Side-chain replacements in a minibinder against RelE

The target is the addiction module toxin RelE from Actinomycetes: MTWQIELDDDARKALRKLDKPTAQRIVKKLREVEALADPTDMGKPLTANRAGFWVYRVGDYRLVCDIQFGRLVVLVIEVQHRSENYR

The starting design is a 90-residue minibinder: NPFERLSEEDLREVQRELGRLARRMEREGEARSEDEAVRTLVSLARRAARNPADLPRKLENLRRLAADVEGENARRAREILERFRRRAAR

Modelled complex:
Amino acid sequence: MTWQIELDDDARKALRKLDKPTAQRIVKKLREVEALADPTDMGKPLTANRAGFWVYRVGDYRLVCDIQFGRLVVLVIEVQHRSENYR
Amino acid sequence: NPFERLSEEDLREVQRELGRLARRMEREGEARSEDEAVRTLVSLARRAARNPADLPRKLENLRRLAADVEGENARRAREILERFRRRAAR
Repeated sequence: MTWQIELDDDARKALRKLDKPTAQRIVKKLREVEALADPTDMGKPLTANRAGFWVYRVGDYRLVCDIQFGRLVVLVIEVQHRSENYR
Repeated sequence: NPFERLSEEDLREVQRELGRLARRMEREGEARSEDEAVRTLVSLARRAARNPADLPRKLENLRRLAADVEGENARRAREILERFRRRAAR
């Protein structure tokens, strides 16, 4: 079974605004996640009750994902630079 | 997704309520919380409040996240979303 990466509109817009090397590093990480039998192996849970939200870090960026086990989809809902936490 | 059944007026109303909530969270410093789930809750509320694209999905994501975040503002988020989920189910 193969996991599919999906990006919601906000995440796609955020990725397009990044410089190319940074965007390429993020895409490489997502391809690594896509290749896992269990995508949670590379991530950290965002919530304690395992609601399916997970975080992956790539340099100074974090990717918030909804891992949808029933659909075998990793949906990227947010791509955020660490410094945006101060706005 | 039950939020897909909301009328345009209900969608605008929930966006206004989430906008007020997001501003409250910002005033209380939660955009800079050490808790990543809290920071993400603020971010999702802001985006839902200002961006109509794919709003029903944004609302469902917010509902699911808020269910597992502690605190007064997470409770407010759950109350708002439950009210509109009930309207959508009428």

The binder lays its second and third helices across the target's β-strands, where F53, V64 and I77 form a hydrophobic patch with the loop residue L46. Around it lie the target's polar R62, D66, E78 and Q80, an acidic stretch from D8 to D10, and a loop carrying T47, N49 and A51. At the start, binder helix 2 reaches from target R62 past E78 to D10, while helix 3 covers target F53 and meets the T47 loop. All structures and binding effects here are computed, not measured. Each design is made from the incumbent, the best design so far, and compared with it.

1. The interface after E36P+S43T+N61L is plausibly far more stable than at the start. Binder position 36 gives up a salt bridge with target R62, but the proline rests against target L46 and R62, and its backbone hydrogen-bonds to Q80. T43 keeps the serine's hydrogen bond to target E78 and adds packing, while L61 reaches beyond target F53 to D66 and I77. The pose shifts: binder T40 now bonds to target E78 and Q80, and R39 to the target's H81 backbone, although binder R32, L44 and N51 lose contacts. Better packing and the new hydrogen bonds probably both contribute, but no single replacement can be credited. All three are carried forward.

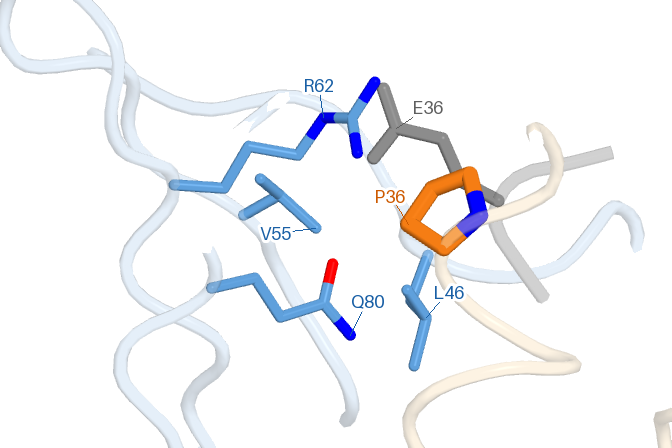
E36P beside target L46, V55, R62 and Q80, with the old side chain gray, the new one orange and target residues blue. Here and below, any dashes link polar atoms that lie close in one sampled model; the text counts only contacts that most of the models share.

2. Binding after T40F+T43Y+R57Y is predicted to be much weaker. F40 spreads over the target's hydrophobic patch, but both threonines' hydrogen bonds are gone, and Y57 trades a salt bridge with target D8 for contact with L75. The binder shifts, losing its bonds to the target backbone at H81 and I77. Aromatic packing apparently cannot repay the lost polar contacts.

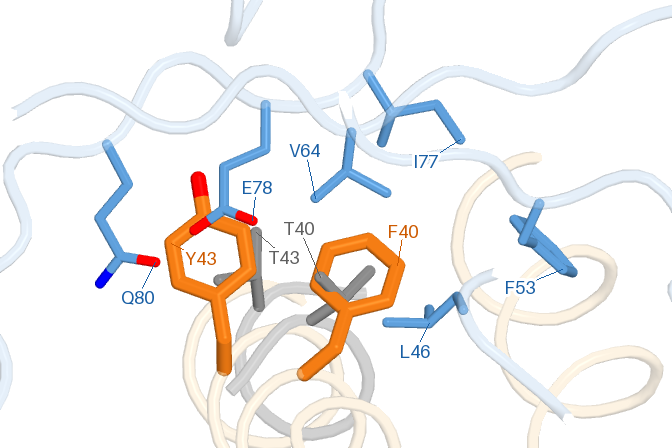
T40F+T43Y among target L46, F53, V64, I77, E78 and Q80.

3. The affinity of E34D+R64L+D68I is estimated to be far below the incumbent's. The variant cannot be placed reliably, so only the old contacts inform us. Binder E34 has no steady partner, but R64 lies on target F53 and pairs with D66, and binder D68 bonds to target N49. Losing the salt bridge is one possible cause.

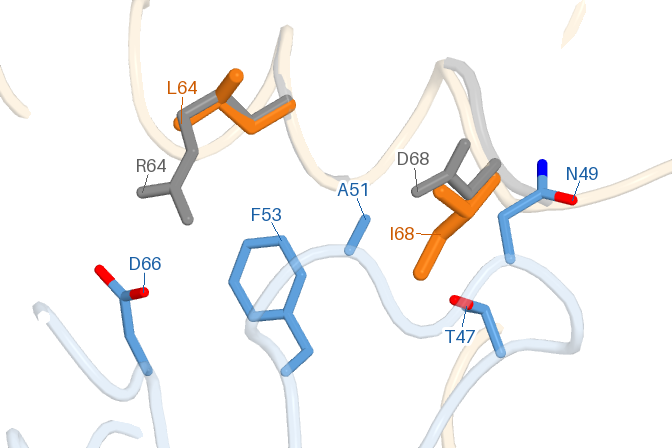
R64L+D68I superimposed on the earlier pose, near target T47, N49, F53 and D66.

4. E34F on its own seemingly has much lower affinity than the incumbent, as modelled. Where the glutamate has no settled contact, the phenylalanine reaches target N85 and Y86. Meanwhile binder R39 moves its hydrogen bond from the target's H81 backbone to Q80. That exchange may matter, though the contacts hardly explain so large a drop.

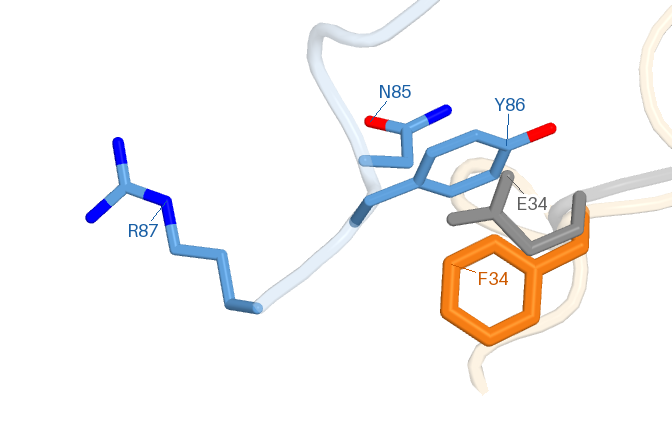
E34F next to target N85, Y86 and R87.

5. When you put P36E+R47N+R57Q into the binder, predicted affinity falls sharply. No dependable pose emerges. In the incumbent, R47 pairs with target D10 and bonds to the I77 backbone, while binder R57 pairs with target D8. Both charges go along with the proline's packing, so the two ends of the interface change at once and the blame cannot be divided.

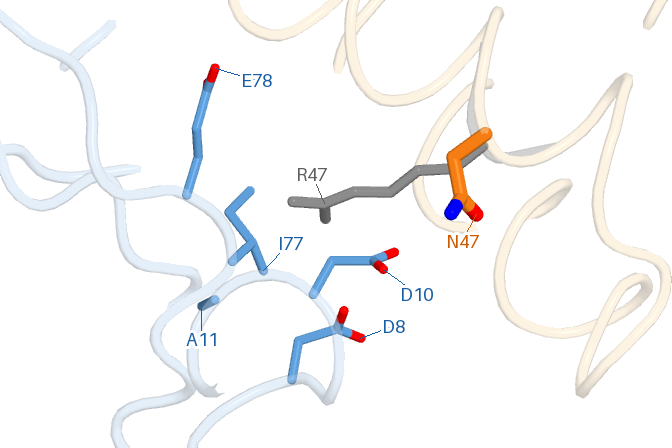
R47N overlaid on the earlier pose, with target D8, D10, I77 and E78.

6. Once E34N+T40I+L61Q is introduced, the design is expected to bind far more weakly. Position 34 still has no steady partner. I40 touches target L46, V64, E78 and Q80 but lacks the threonine's hydroxyl, and neighbouring T43 and R39 lose their bonds to target E78 and H81. Q61 hydrogen-bonds to target D66 instead of covering F53 and I77. Despite some new polar contacts elsewhere, this looks like a double mismatch, with hydrocarbon facing polar partners and an amide facing hydrophobic ones.

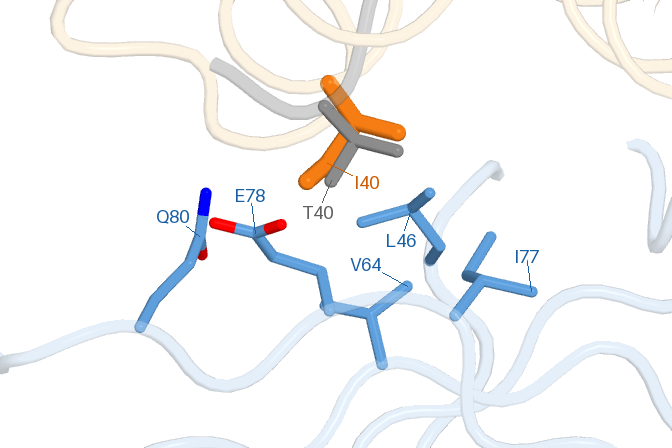
T40I among target L46, V64, I77, E78 and Q80.

7. With T43D+R47N+G71S, the modelled interface is plausibly much less stable. Its geometry is uncertain. D43 would put a carboxylate where the threonine bonds to target E78, just as R47's positive charge is withdrawn from target D10, so repulsion is a reasonable guess. Binder G71 has no regular contact to lose.

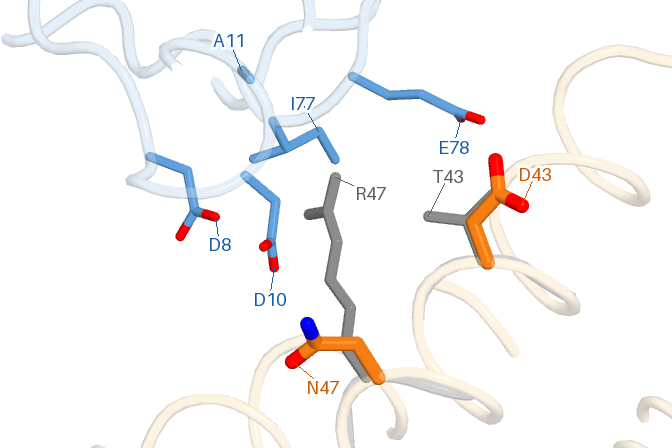
T43D+R47N placed on the earlier pose, beside target D8, D10, I77 and E78.

8. Computed binding after D68R alone is much weaker. The aspartate sits against target T47 and N49 and hydrogen-bonds to the latter. The arginine keeps target T47 but leaves N49 for F53 and the A51 backbone. Since it does find partners, the cost may lie in fitting a long, flexible cation against this loop.

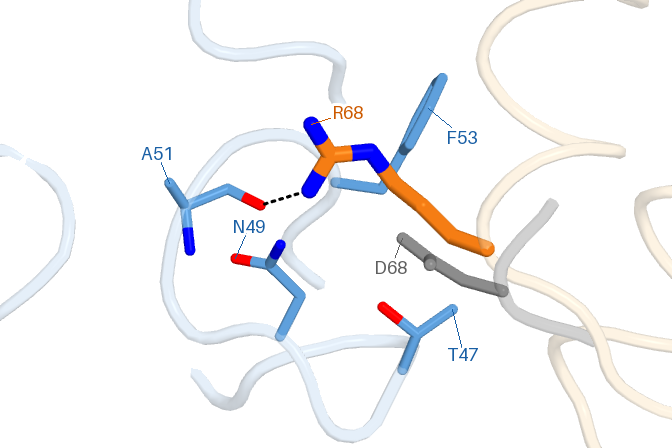
D68R with target T47, N49, A51 and F53.

9. The R39Q+R47Y+L65F variant's affinity is estimated to be far lower than the incumbent's. Q39 still touches target Q80 but loses the bond to H81. Y47 leaves target D10 for F53, D66, L75 and I77, and F65 moves off target F53 onto L46 and T47. The whole binder shifts, drawing its P36 and A37 away from target L46. This rearrangement may be the problem, and it cannot be pinned on one replacement.

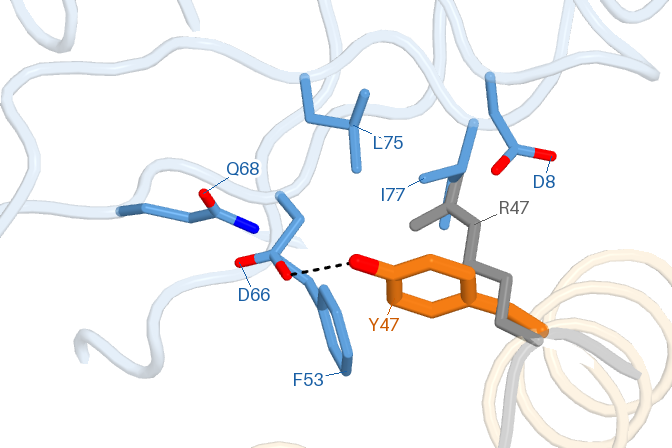
R47Y near target F53, D66, L75 and I77, with the old binder superimposed on the new pose.

10. T43D+R47Q+L65E seemingly leaves predicted affinity far below the incumbent's. There is no trustworthy pose to inspect. Judging from the old one, D43 would face target E78, Q47 could not form the salt bridge with target D10, and E65 would bring a charge to the leucine's place on target F53. Added negative charge probably suits neither the acidic surface nor the ring.

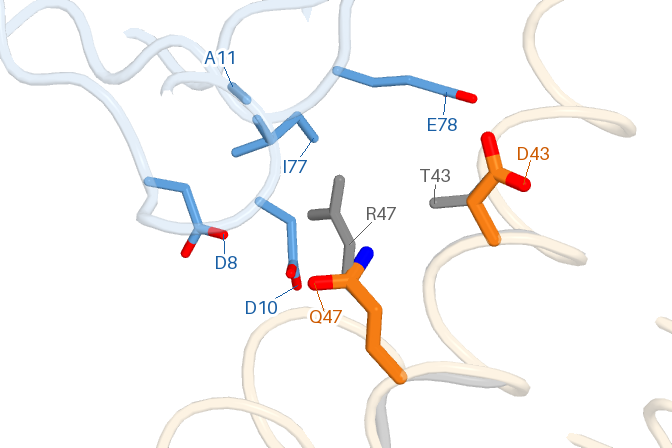
T43D+R47Q mapped onto the earlier pose, with target D8, D10, I77 and E78.

11. Put P36F+A37S+A48L into the binder and computed affinity drops steeply. S37 keeps the alanine's contact with target L46, and position 48 stays out of the interface. F36 packs more widely than proline, adding target V55 and V64, but its backbone no longer bonds to Q80. Binder R39 and T40 lose their hydrogen bonds too, suggesting that the ring disturbs this polar cluster.

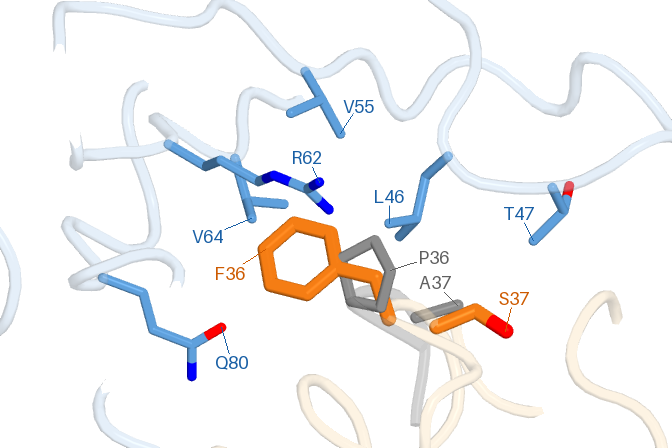
P36F+A37S against target L46, V55, R62, V64 and Q80.

12. With R47M+R57F+L65V introduced, the design becomes a much weaker binder in the prediction. It settles into no convincing pose. Hydrophobic side chains replace the arginines that pair with target D10 and D8, and the leucine on target F53 is shortened. Leaving those acids without their polar partners could account for part of the loss.

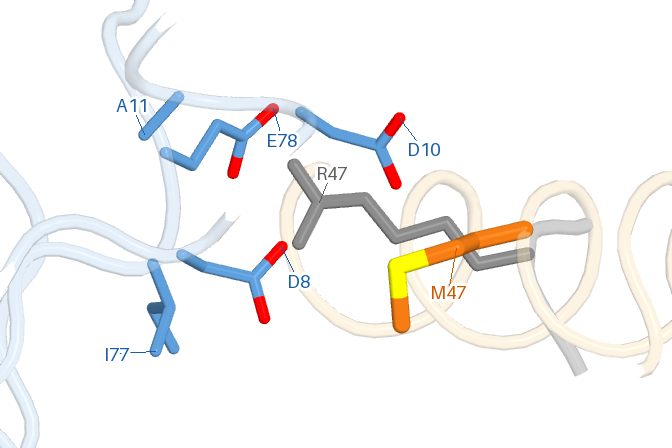
R47M set on the earlier pose, near target D8, D10, A11 and I77.

13. The interface after P36Y+L65V+D68H is predicted to be far less stable. Y36 touches target R62 but loses the proline's contact with L46 and the backbone bond to Q80. V65 still meets target F53, while H68 preserves the aspartate's contacts and adds target A51. The visible losses are at position 36, although the other replacements may also cost something.

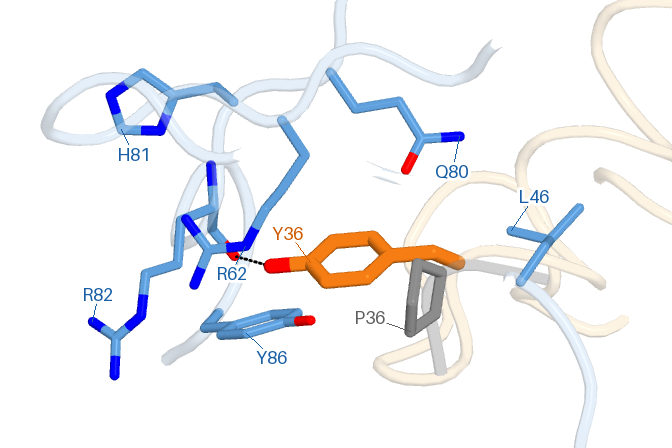
P36Y amid target L46, R62, Q80, H81 and Y86.

14. Binding after T40F alone is expected to be much weaker. The ring gains target L46, V64 and I77 at the expense of the hydrogen bonds to E78 and Q80. The pose shifts, binder T43 and R39 lose their bonds, and binder D54 approaches the like charge of target D8. This isolates one replacement from design 2 and agrees with design 6: position 40 appears to need a small hydrogen-bonding side chain.

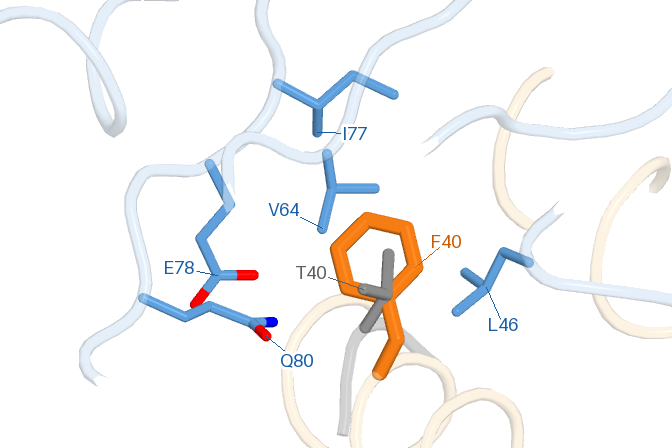
T40F beside target L46, V64, I77, E78 and Q80.

15. The D68A variant's affinity is estimated to be higher than the incumbent's. Alanine keeps only the contact with target T47, giving up the packing and hydrogen bond with N49, so the contacts alone do not explain the gain. Perhaps stripping water from the aspartate costs more than its bond returns. A small neutral residue would avoid both that cost and the bulk of the arginine in design 8. D68A is carried forward.

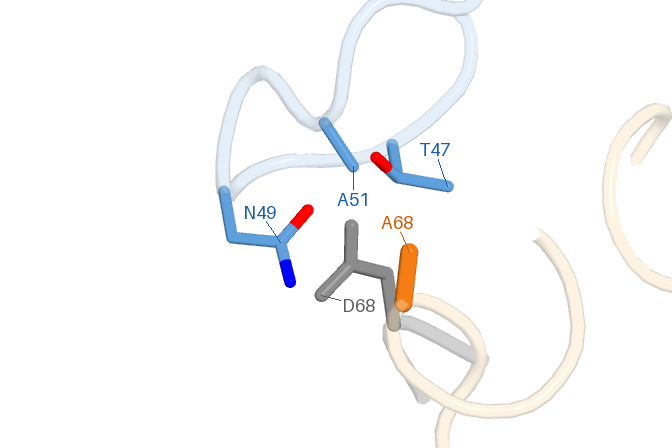
D68A next to target T47, N49 and A51.

16. Against the new incumbent, R47K+A67D+A68R seemingly has much lower modelled affinity. K47 pairs with target D8 and D10 but loses the arginine's bond to the I77 backbone. D67 loses the alanine's glancing contact with target N49, and R68 adds target A51 to T47. Design 8 makes R68 the natural suspect, though it is not isolated here.

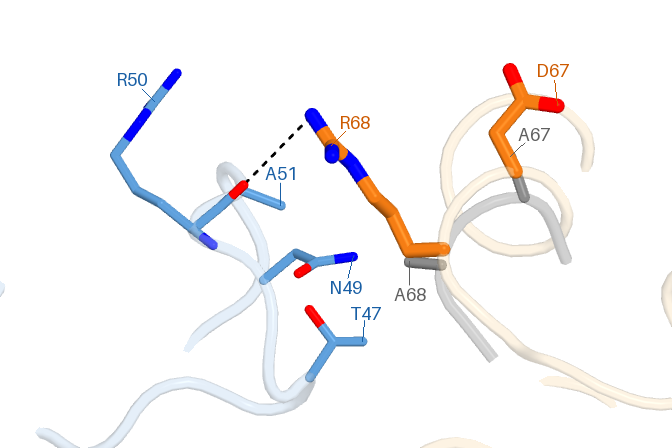
A67D+A68R along target T47, N49, R50 and A51.

17. When you put R47N+L65F+A67L into the binder, predicted affinity rises. N47 stays against target D10 without the arginine's salt bridge or backbone bond, and binder N51 gains hydrogen bonds to target D9 and D10. F65 spans target L46 and F53, where leucine reaches only F53, and binder A68 now touches that ring too. L67, like the alanine, merely grazes target N49. Fuller coverage of the hydrophobic patch and the N51 bonds plausibly outweigh the losses. R47N and L65F both appear in earlier losing combinations, so their company evidently matters. All three replacements are kept.

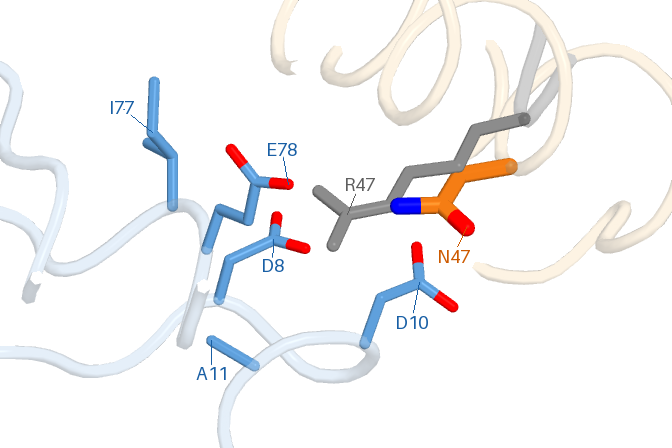
R47N with target D8, D10, A11, I77 and E78.

Design 17 is the best overall. It carries E36P+S43T+R47N+N61L+L65F+A67L+D68A and is predicted, with a confidently modelled interface, to bind far better than the start: NPFERLSEEDLREVQRELGRLARRMEREGEARSEDPAVRTLVTLARNAARNPADLPRKLELLRRFALAVEGENARRAREILERFRRRAAR

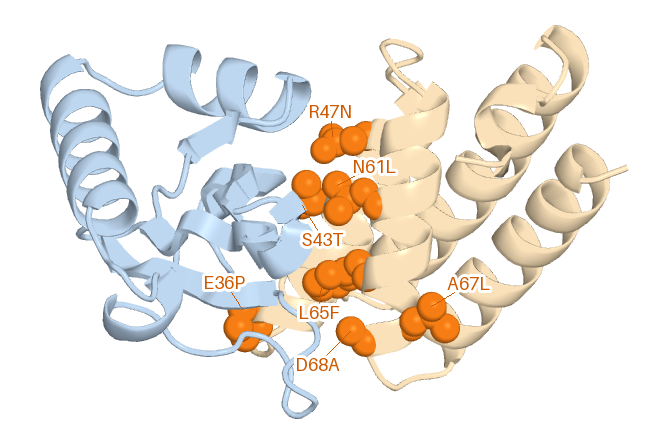
The final complex, with the target pale blue, the binder pale orange and side chains that differ from the start as orange spheres.

The predictions favor a binder that meets this target with hydrogen bonds from helix 2 and hydrophobic packing from helix 3. On helix 2, that means proline at 36 against target L46 and R62, threonines at 40 and 43 for the target's E78 and Q80 cluster, and arginine at 39 reaching the target's H81 backbone. On helix 3, it means leucine at 61 and phenylalanine at 65 around target F53, arginine at 64 paired with target D66, and a small neutral residue at 68. The target's acidic D9 and D10 are best met by polar or basic partners, here binder N47, N51 and K58, and arginine at 47 is not indispensable.

The clearest things to avoid, each tested alone, are phenylalanine at binder position 34 or 40 and arginine at 68. Combined replacements also argue, less directly, against aromatics at 36 and acids at 43 or 65. Throughout, the predictions favor extra packing only where it leaves the hydrogen bonds to target E78, Q80 and H81 intact.